Side-chain edits in a minibinder against a Streptomyces carrier domain-containing protein

The target is a carrier domain-containing protein from Streptomyces.

Target sequence: MHTKQLTDTIIAFWERATGEDGLTPEDNFFDLGGDSLTAATILALVQREYGLEAELSLIFDNPTVEEFVESLDEKLTTAPHQGADV

Starting binder sequence: SKGLTKEERRVQMAAFLAKRGGGAILVDFYDRGLEPDDPELDKMIRRHLKGAKELEAGVEYIKNVIAQAMKDPEEFAKDIKAIKAARAKLAAQ

This is the structural model for those sequences.
Amino acid sequence: MHTKQLTDTIIAFWERATGEDGLTPEDNFFDLGGDSLTAATILALVQREYGLEAELSLIFDNPTVEEFVESLDEKLTTAPHQGADV
Amino acid sequence: SKGLTKEERRVQMAAFLAKRGGGAILVDFYDRGLEPDDPELDKMIRRHLKGAKELEAGVEYIKNVIAQAMKDPEEFAKDIKAIKAARAKLAAQ
């Protein structure tokens, strides 16, 4: 998984969930007004795209796009279940 | 993690859930004794997500969270207690 491509995809998910445009890797979920329902939407999109379980703690503990991507990339690299039942 | 104990994490997450409708969904589901496949759960989630971006993705995720929580009823009860406490604290402010 290329980190740049992952970052672009995650920015798109965050933009879709929040309704914001022009997000950058430095943008912070809570500064954008994110709440638990917005987080649920982002995490659902991640689970659908990558086929892994993504708990609320993923975004809560990694609140910037770049932190979220870094944590997600680590999970994808070490996760035994890449792609739900491919 | 950030070096938090399990109980410290529960309190922190409960505060996050208490600010908006996510906490209310979990509490209402639990207190009403609903089953995960009850049509009332679907209605409840959709009411709280009214106007949300990516509505269907959110509904699916929340149902999965509830299904997972029900696998460990003792821990779920602790989570609910923490959410109720966090909501009461916000209401007092």

Nothing here is measured: every structure and every effect on binding is a prediction.

The first design makes Phe16Leu and Leu17Ala in binder helix 1, and is predicted to be strongly deleterious. In the starting binder, which remains the incumbent (the best so far), Phe16 rests against target Phe29, Phe30, Asp35, Ser36 and Phe60, while Leu17 grazes target Ser36 and Leu56. With both side chains smaller, the binder cannot be placed reliably, though neither edit can be blamed alone.

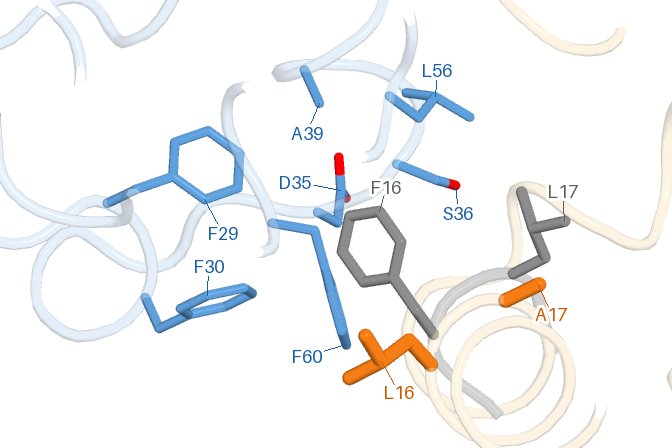
Phe16Leu and Leu17Ala laid onto the earlier pose near target Phe29, Phe30 and Phe60, with old side chains gray, new ones orange and target residues blue. These views use one predicted model apiece and draw its polar contacts as dashes; only those that persist from model to model count as bonds in the text.

With Ala57Ile, in helix 4, the modelled interaction gets much stronger. Alanine only brushes target Ala44 and Leu45, whereas isoleucine packs against both and reaches Arg48, probably burying more nonpolar surface. Binder Arg20 also gains a hydrogen bond to the backbone of target Gly34. This design becomes the incumbent.

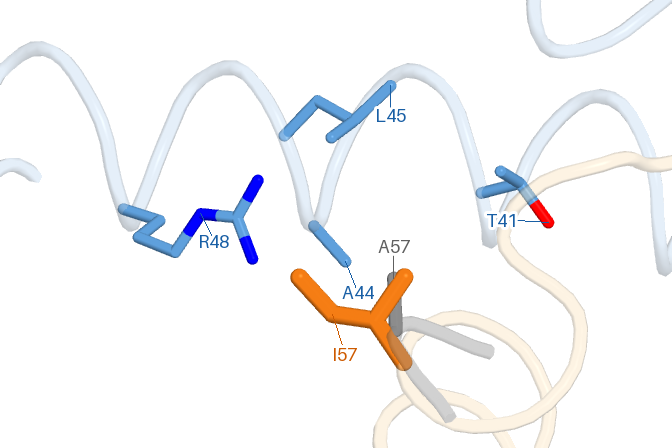
Ala57Ile beside target Ala44, Leu45 and Arg48.

Phe16Leu alone is computed to be highly unfavorable and is dropped. No dependable pose emerges, even with binder Leu17 intact. Leucine is hydrophobic too, so the target's phenylalanine cluster appears to need the broad, flat face of a ring.

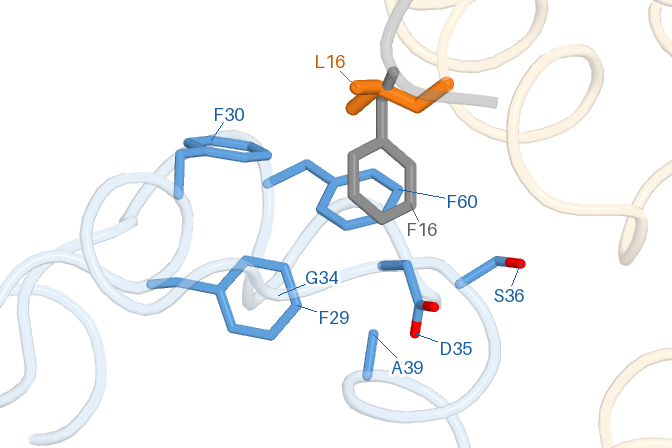
Phe16Leu among target Phe29, Phe30 and Phe60.

Tyr61Glu, in helix 4, is predicted to be severely deleterious, and the incumbent stays. The tyrosine lies across target Ala40, Leu43, Ala44, Gln47 and Leu56, hydrogen bonding to the backbone of Ala54 and Leu56. Glutamate leaves the binding geometry uncertain, plausibly because it removes the ring and brings charge to a largely nonpolar patch.

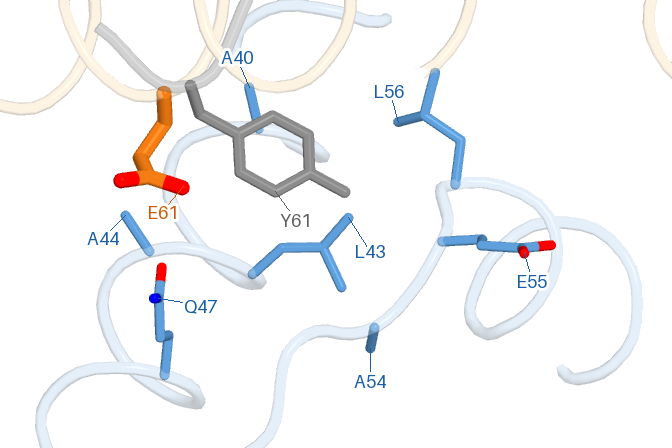
Tyr61Glu with target Leu43, Gln47, Ala54 and Leu56.

Pairing Phe16Ile with Gly22Leu, in helix 2, makes the modelled interaction much weaker, and neither is kept. Gly22 has only a glancing contact with target Ser36, and the edited binder has no trustworthy placement. Losing the binder's Phe16 ring could suffice to explain this, so the effect of Gly22Leu is unknown.

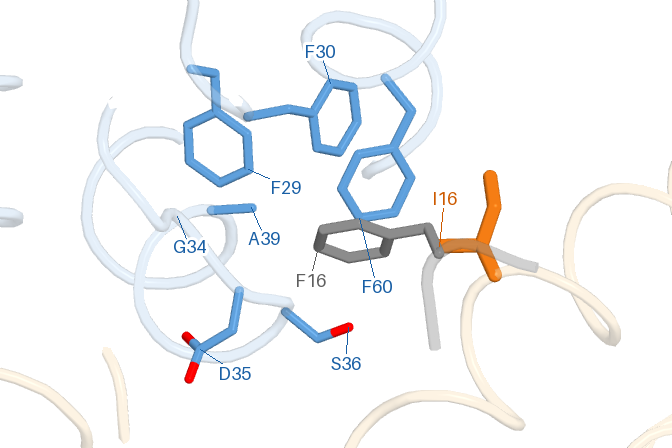
Phe16Ile facing target Phe29, Phe30 and Phe60.

Phe16Leu together with Tyr61Leu is computed to be very unfavorable, leaving the incumbent in place. Both aromatic contacts are removed and no reliable complex is modelled. Since Phe16Leu does that alone, this says little about leucine at binder position 61.

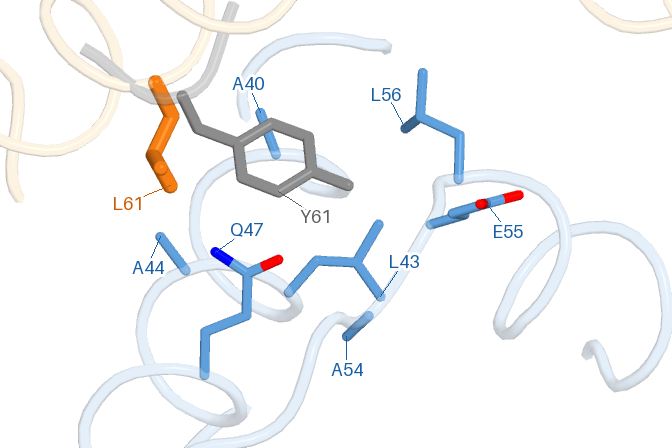
Tyr61Leu laid onto the earlier pose near target Ala40, Leu43 and Ala44.

The loop edits Ala52Glu and Lys53Phe are predicted to be deleterious and are discarded. Ala52 touches target Leu37, but glutamate finds no steady partner. Lys53 lies against target Arg16 with a hydrogen bond between their backbones, while phenylalanine merely skims it. Binder Glu54 also stops packing on that arginine, and binder Arg20 loses its bond to target Gly34. Either edit could be loosening the loop's hold.

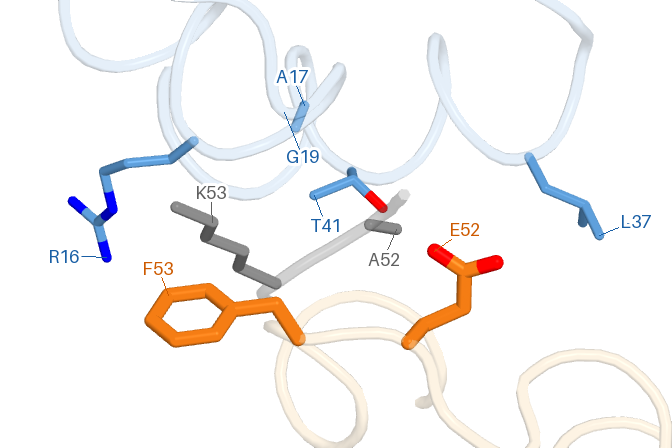
Ala52Glu and Lys53Phe near target Arg16, Ala17 and Leu37.

Gly58Leu, in helix 4, is predicted to be beneficial and gives the new incumbent. Glycine scarcely reaches target Leu37, Ala40 and Thr41; leucine settles onto Ala40, and binder Phe16 gains target Ala39. The added packing, perhaps with leucine's greater helix propensity, seems to outweigh the contacts lost from binder Arg20, Glu54 and Ile62 to target Gly34, Arg16 and Leu37, respectively.

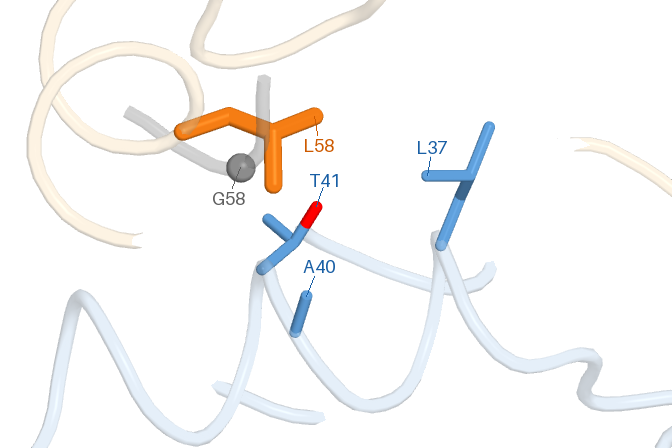
Gly58Leu beside target Leu37, Ala40 and Thr41.

Under Gly22Gln and Leu58Tyr, the modelled interaction gets far weaker, so the incumbent stands. Glutamine forfeits the hydrogen bond from the Gly22 backbone to target Ser36. Tyrosine keeps target Ala40, packs against Leu37, and hydrogen bonds to Thr41 and the Leu37 backbone. Elsewhere, contacts with target Leu56 and Glu53 appear, while others with Thr41, Leu45 and Gln47 vanish. These mixed changes do not clearly explain so large a penalty.

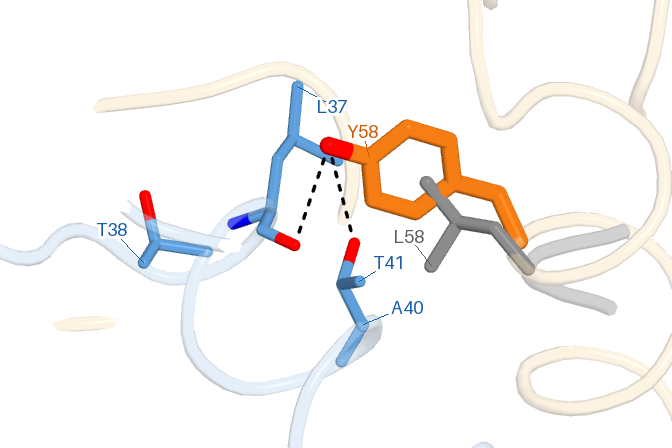
Leu58Tyr with target Leu37, Ala40 and Thr41.

Tyr61Met is computed to be strongly unfavorable and is set aside. Methionine still covers target Ala40, Leu43 and Ala44, but loses Gln47 and the hydrogen bond to the Ala54 backbone. Nonpolar contact alone appears insufficient here.

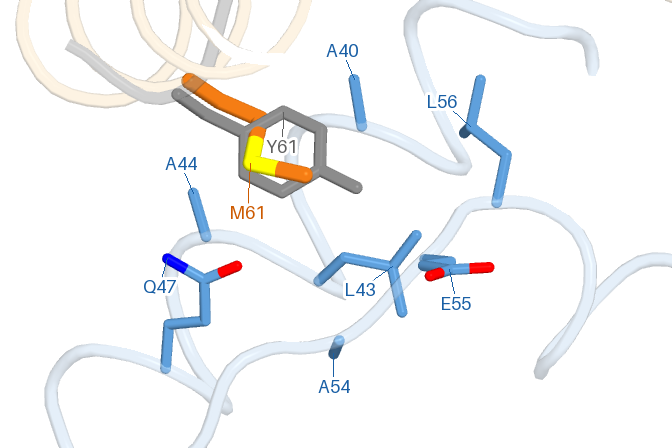
Tyr61Met near target Leu43, Gln47 and Ala54.

For Tyr61Phe the modelled interaction gets weaker, and tyrosine stays. Phenylalanine keeps and loses the same contacts as methionine, yet costs less. This suggests that the ring contributes through its shape, and that the hydroxyl adds further by bonding to the backbone of target Ala54.

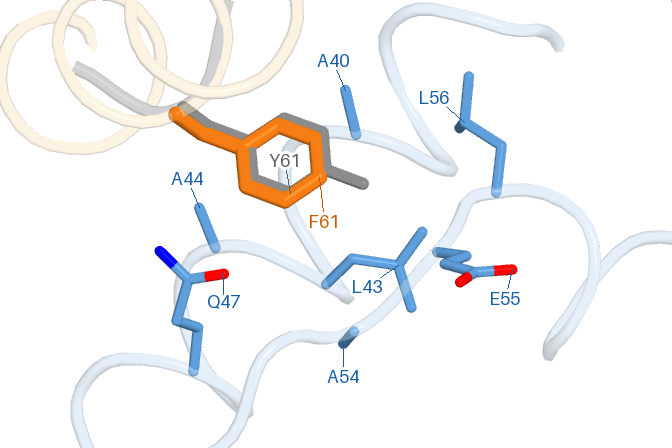
Tyr61Phe near target Leu43, Gln47 and Ala54.

Arg20Gly, in a loop, combined with Ile57Ala is computed to be favorable, and both pass into the incumbent. Binder position 20 only grazes target Asp35 and Ser36 either way, while Ala57 keeps target Ala44 but gives up Leu45 and Arg48. Binder Glu54 now meets target Leu45, and binder Asn64 hydrogen bonds to target Gln47. Glycine may relax the loop, or isoleucine may matter less with Leu58 beside it; the two effects cannot be separated.

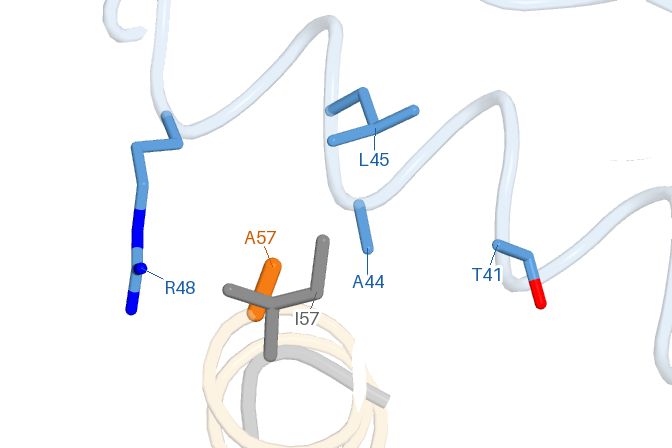
Ile57Ala beside target Ala44, Leu45 and Arg48.

Tyr61Ile is predicted to be highly deleterious and is not retained. Like methionine, isoleucine reaches target Ala40, Leu43 and Ala44 but misses Gln47 and Ala54. Binder Lys53 and Ala57 also lose target Ala17 and Ala44, respectively. Lacking both ring and hydroxyl again seems costly.

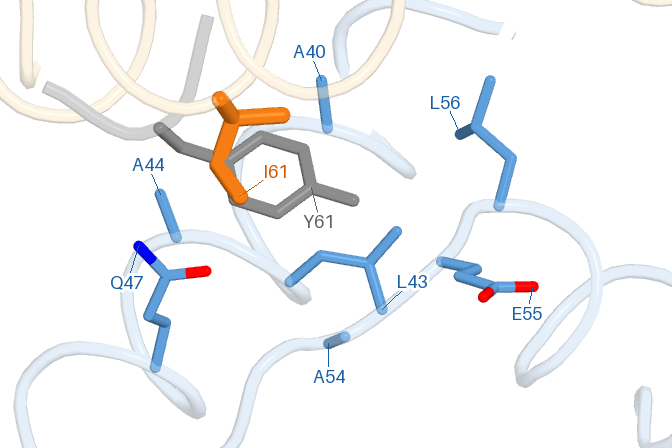
Tyr61Ile with target Ala40, Leu43, Ala44 and Gln47.

With Ala57Trp and Leu58Trp, the modelled interaction gets much weaker, and the incumbent is unchanged. The original residues sit against target Ala44 and Ala40, whereas the variant has no credible docked arrangement. Adjacent tryptophans are probably too bulky for the space between the helices.

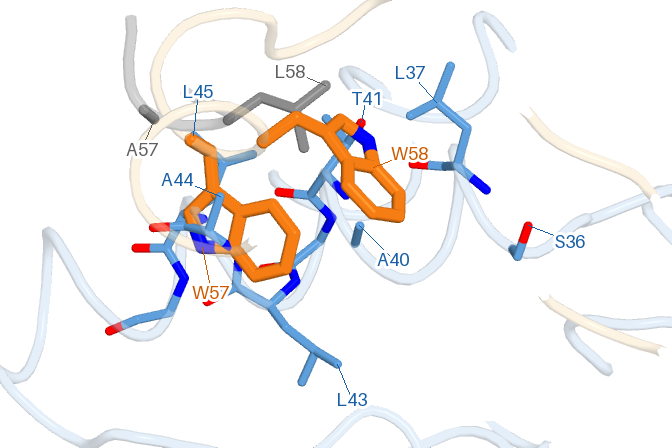
Ala57Trp and Leu58Trp laid onto the earlier pose near target Ala40, Thr41 and Ala44.

Ala57Phe is computed to be unfavorable, so alanine remains. The ring reaches target Leu45 and Arg48 but leaves Ala44, and binder Asn64 loses its bond to target Gln47. Isoleucine reaches those residues without leaving Ala44, which suggests that the larger, rigid ring fits less well.

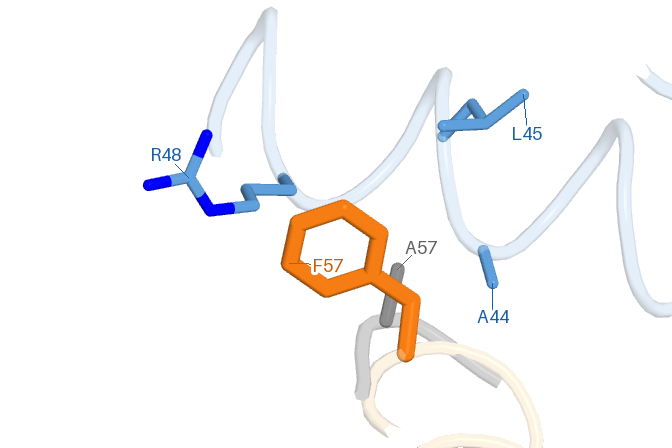
Ala57Phe beside target Ala44, Leu45 and Arg48.

Asn64Gln, in helix 4, is predicted to be neutral and does not displace the incumbent. Both amides hydrogen bond to target Gln47 and touch Glu53, so the extra length appears tolerated. Binder Tyr61 gains packing on target Ala54 without evident benefit.

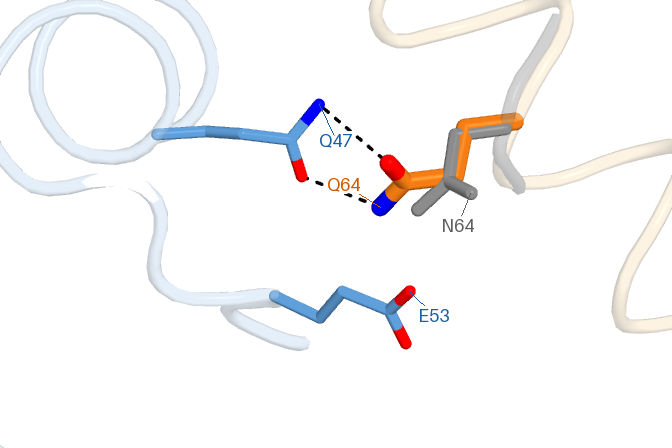
Asn64Gln with target Gln47 and Glu53.

Gln12Lys, in helix 1, leaves the modelled interaction about the same and is not carried forward. Either side chain leans on target Phe60, presumably through its methylene groups, and binder Tyr61 again adds packing on target Ala54.

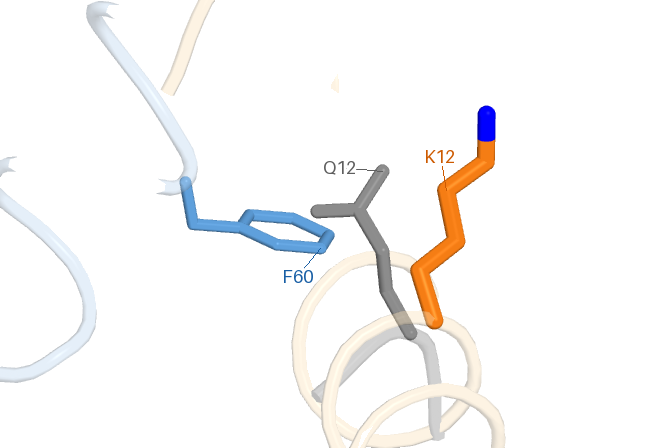
Gln12Lys beside target Phe60.

The best design overall differs from the start by Arg20Gly and Gly58Leu, with position 57 back at alanine. Its interface is modelled with confidence, and its predicted interaction is much stronger than the starting binder's.

Final binder sequence: SKGLTKEERRVQMAAFLAKGGGGAILVDFYDRGLEPDDPELDKMIRRHLKGAKELEALVEYIKNVIAQAMKDPEEFAKDIKAIKAARAKLAAQ

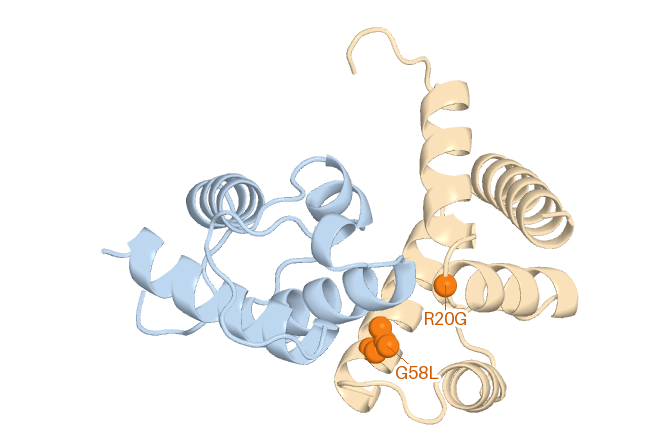
The final complex, with the target pale blue, the binder pale orange, and Arg20Gly and Gly58Leu as orange spheres.

The predictions favor a binder with two aromatic anchors. Phe16 sits among target Phe29, Phe30 and Phe60, and Tyr61 covers target Ala40, Leu43 and Ala44 while hydrogen bonding to the Ala54 backbone. Moderate aliphatic bulk helps on helix 4: leucine at 58, or isoleucine at 57 when 58 is glycine. The best combination has Leu58 with Ala57 and Gly20. Around this core, binder Arg9, Glu54 and Glu60 form salt bridges with target Asp61, Arg16 and Arg48, respectively, though no edit tests them. Binder position 64 accepts either amide, and position 12 glutamine or lysine.

The predictions disfavor aliphatic replacements for either anchor, glutamate or loss of the hydroxyl at 61, and phenylalanine at 57. Large aromatics at 58, larger residues at 22 and the edits at 52 and 53 also warrant caution, although each is seen only alongside another edit.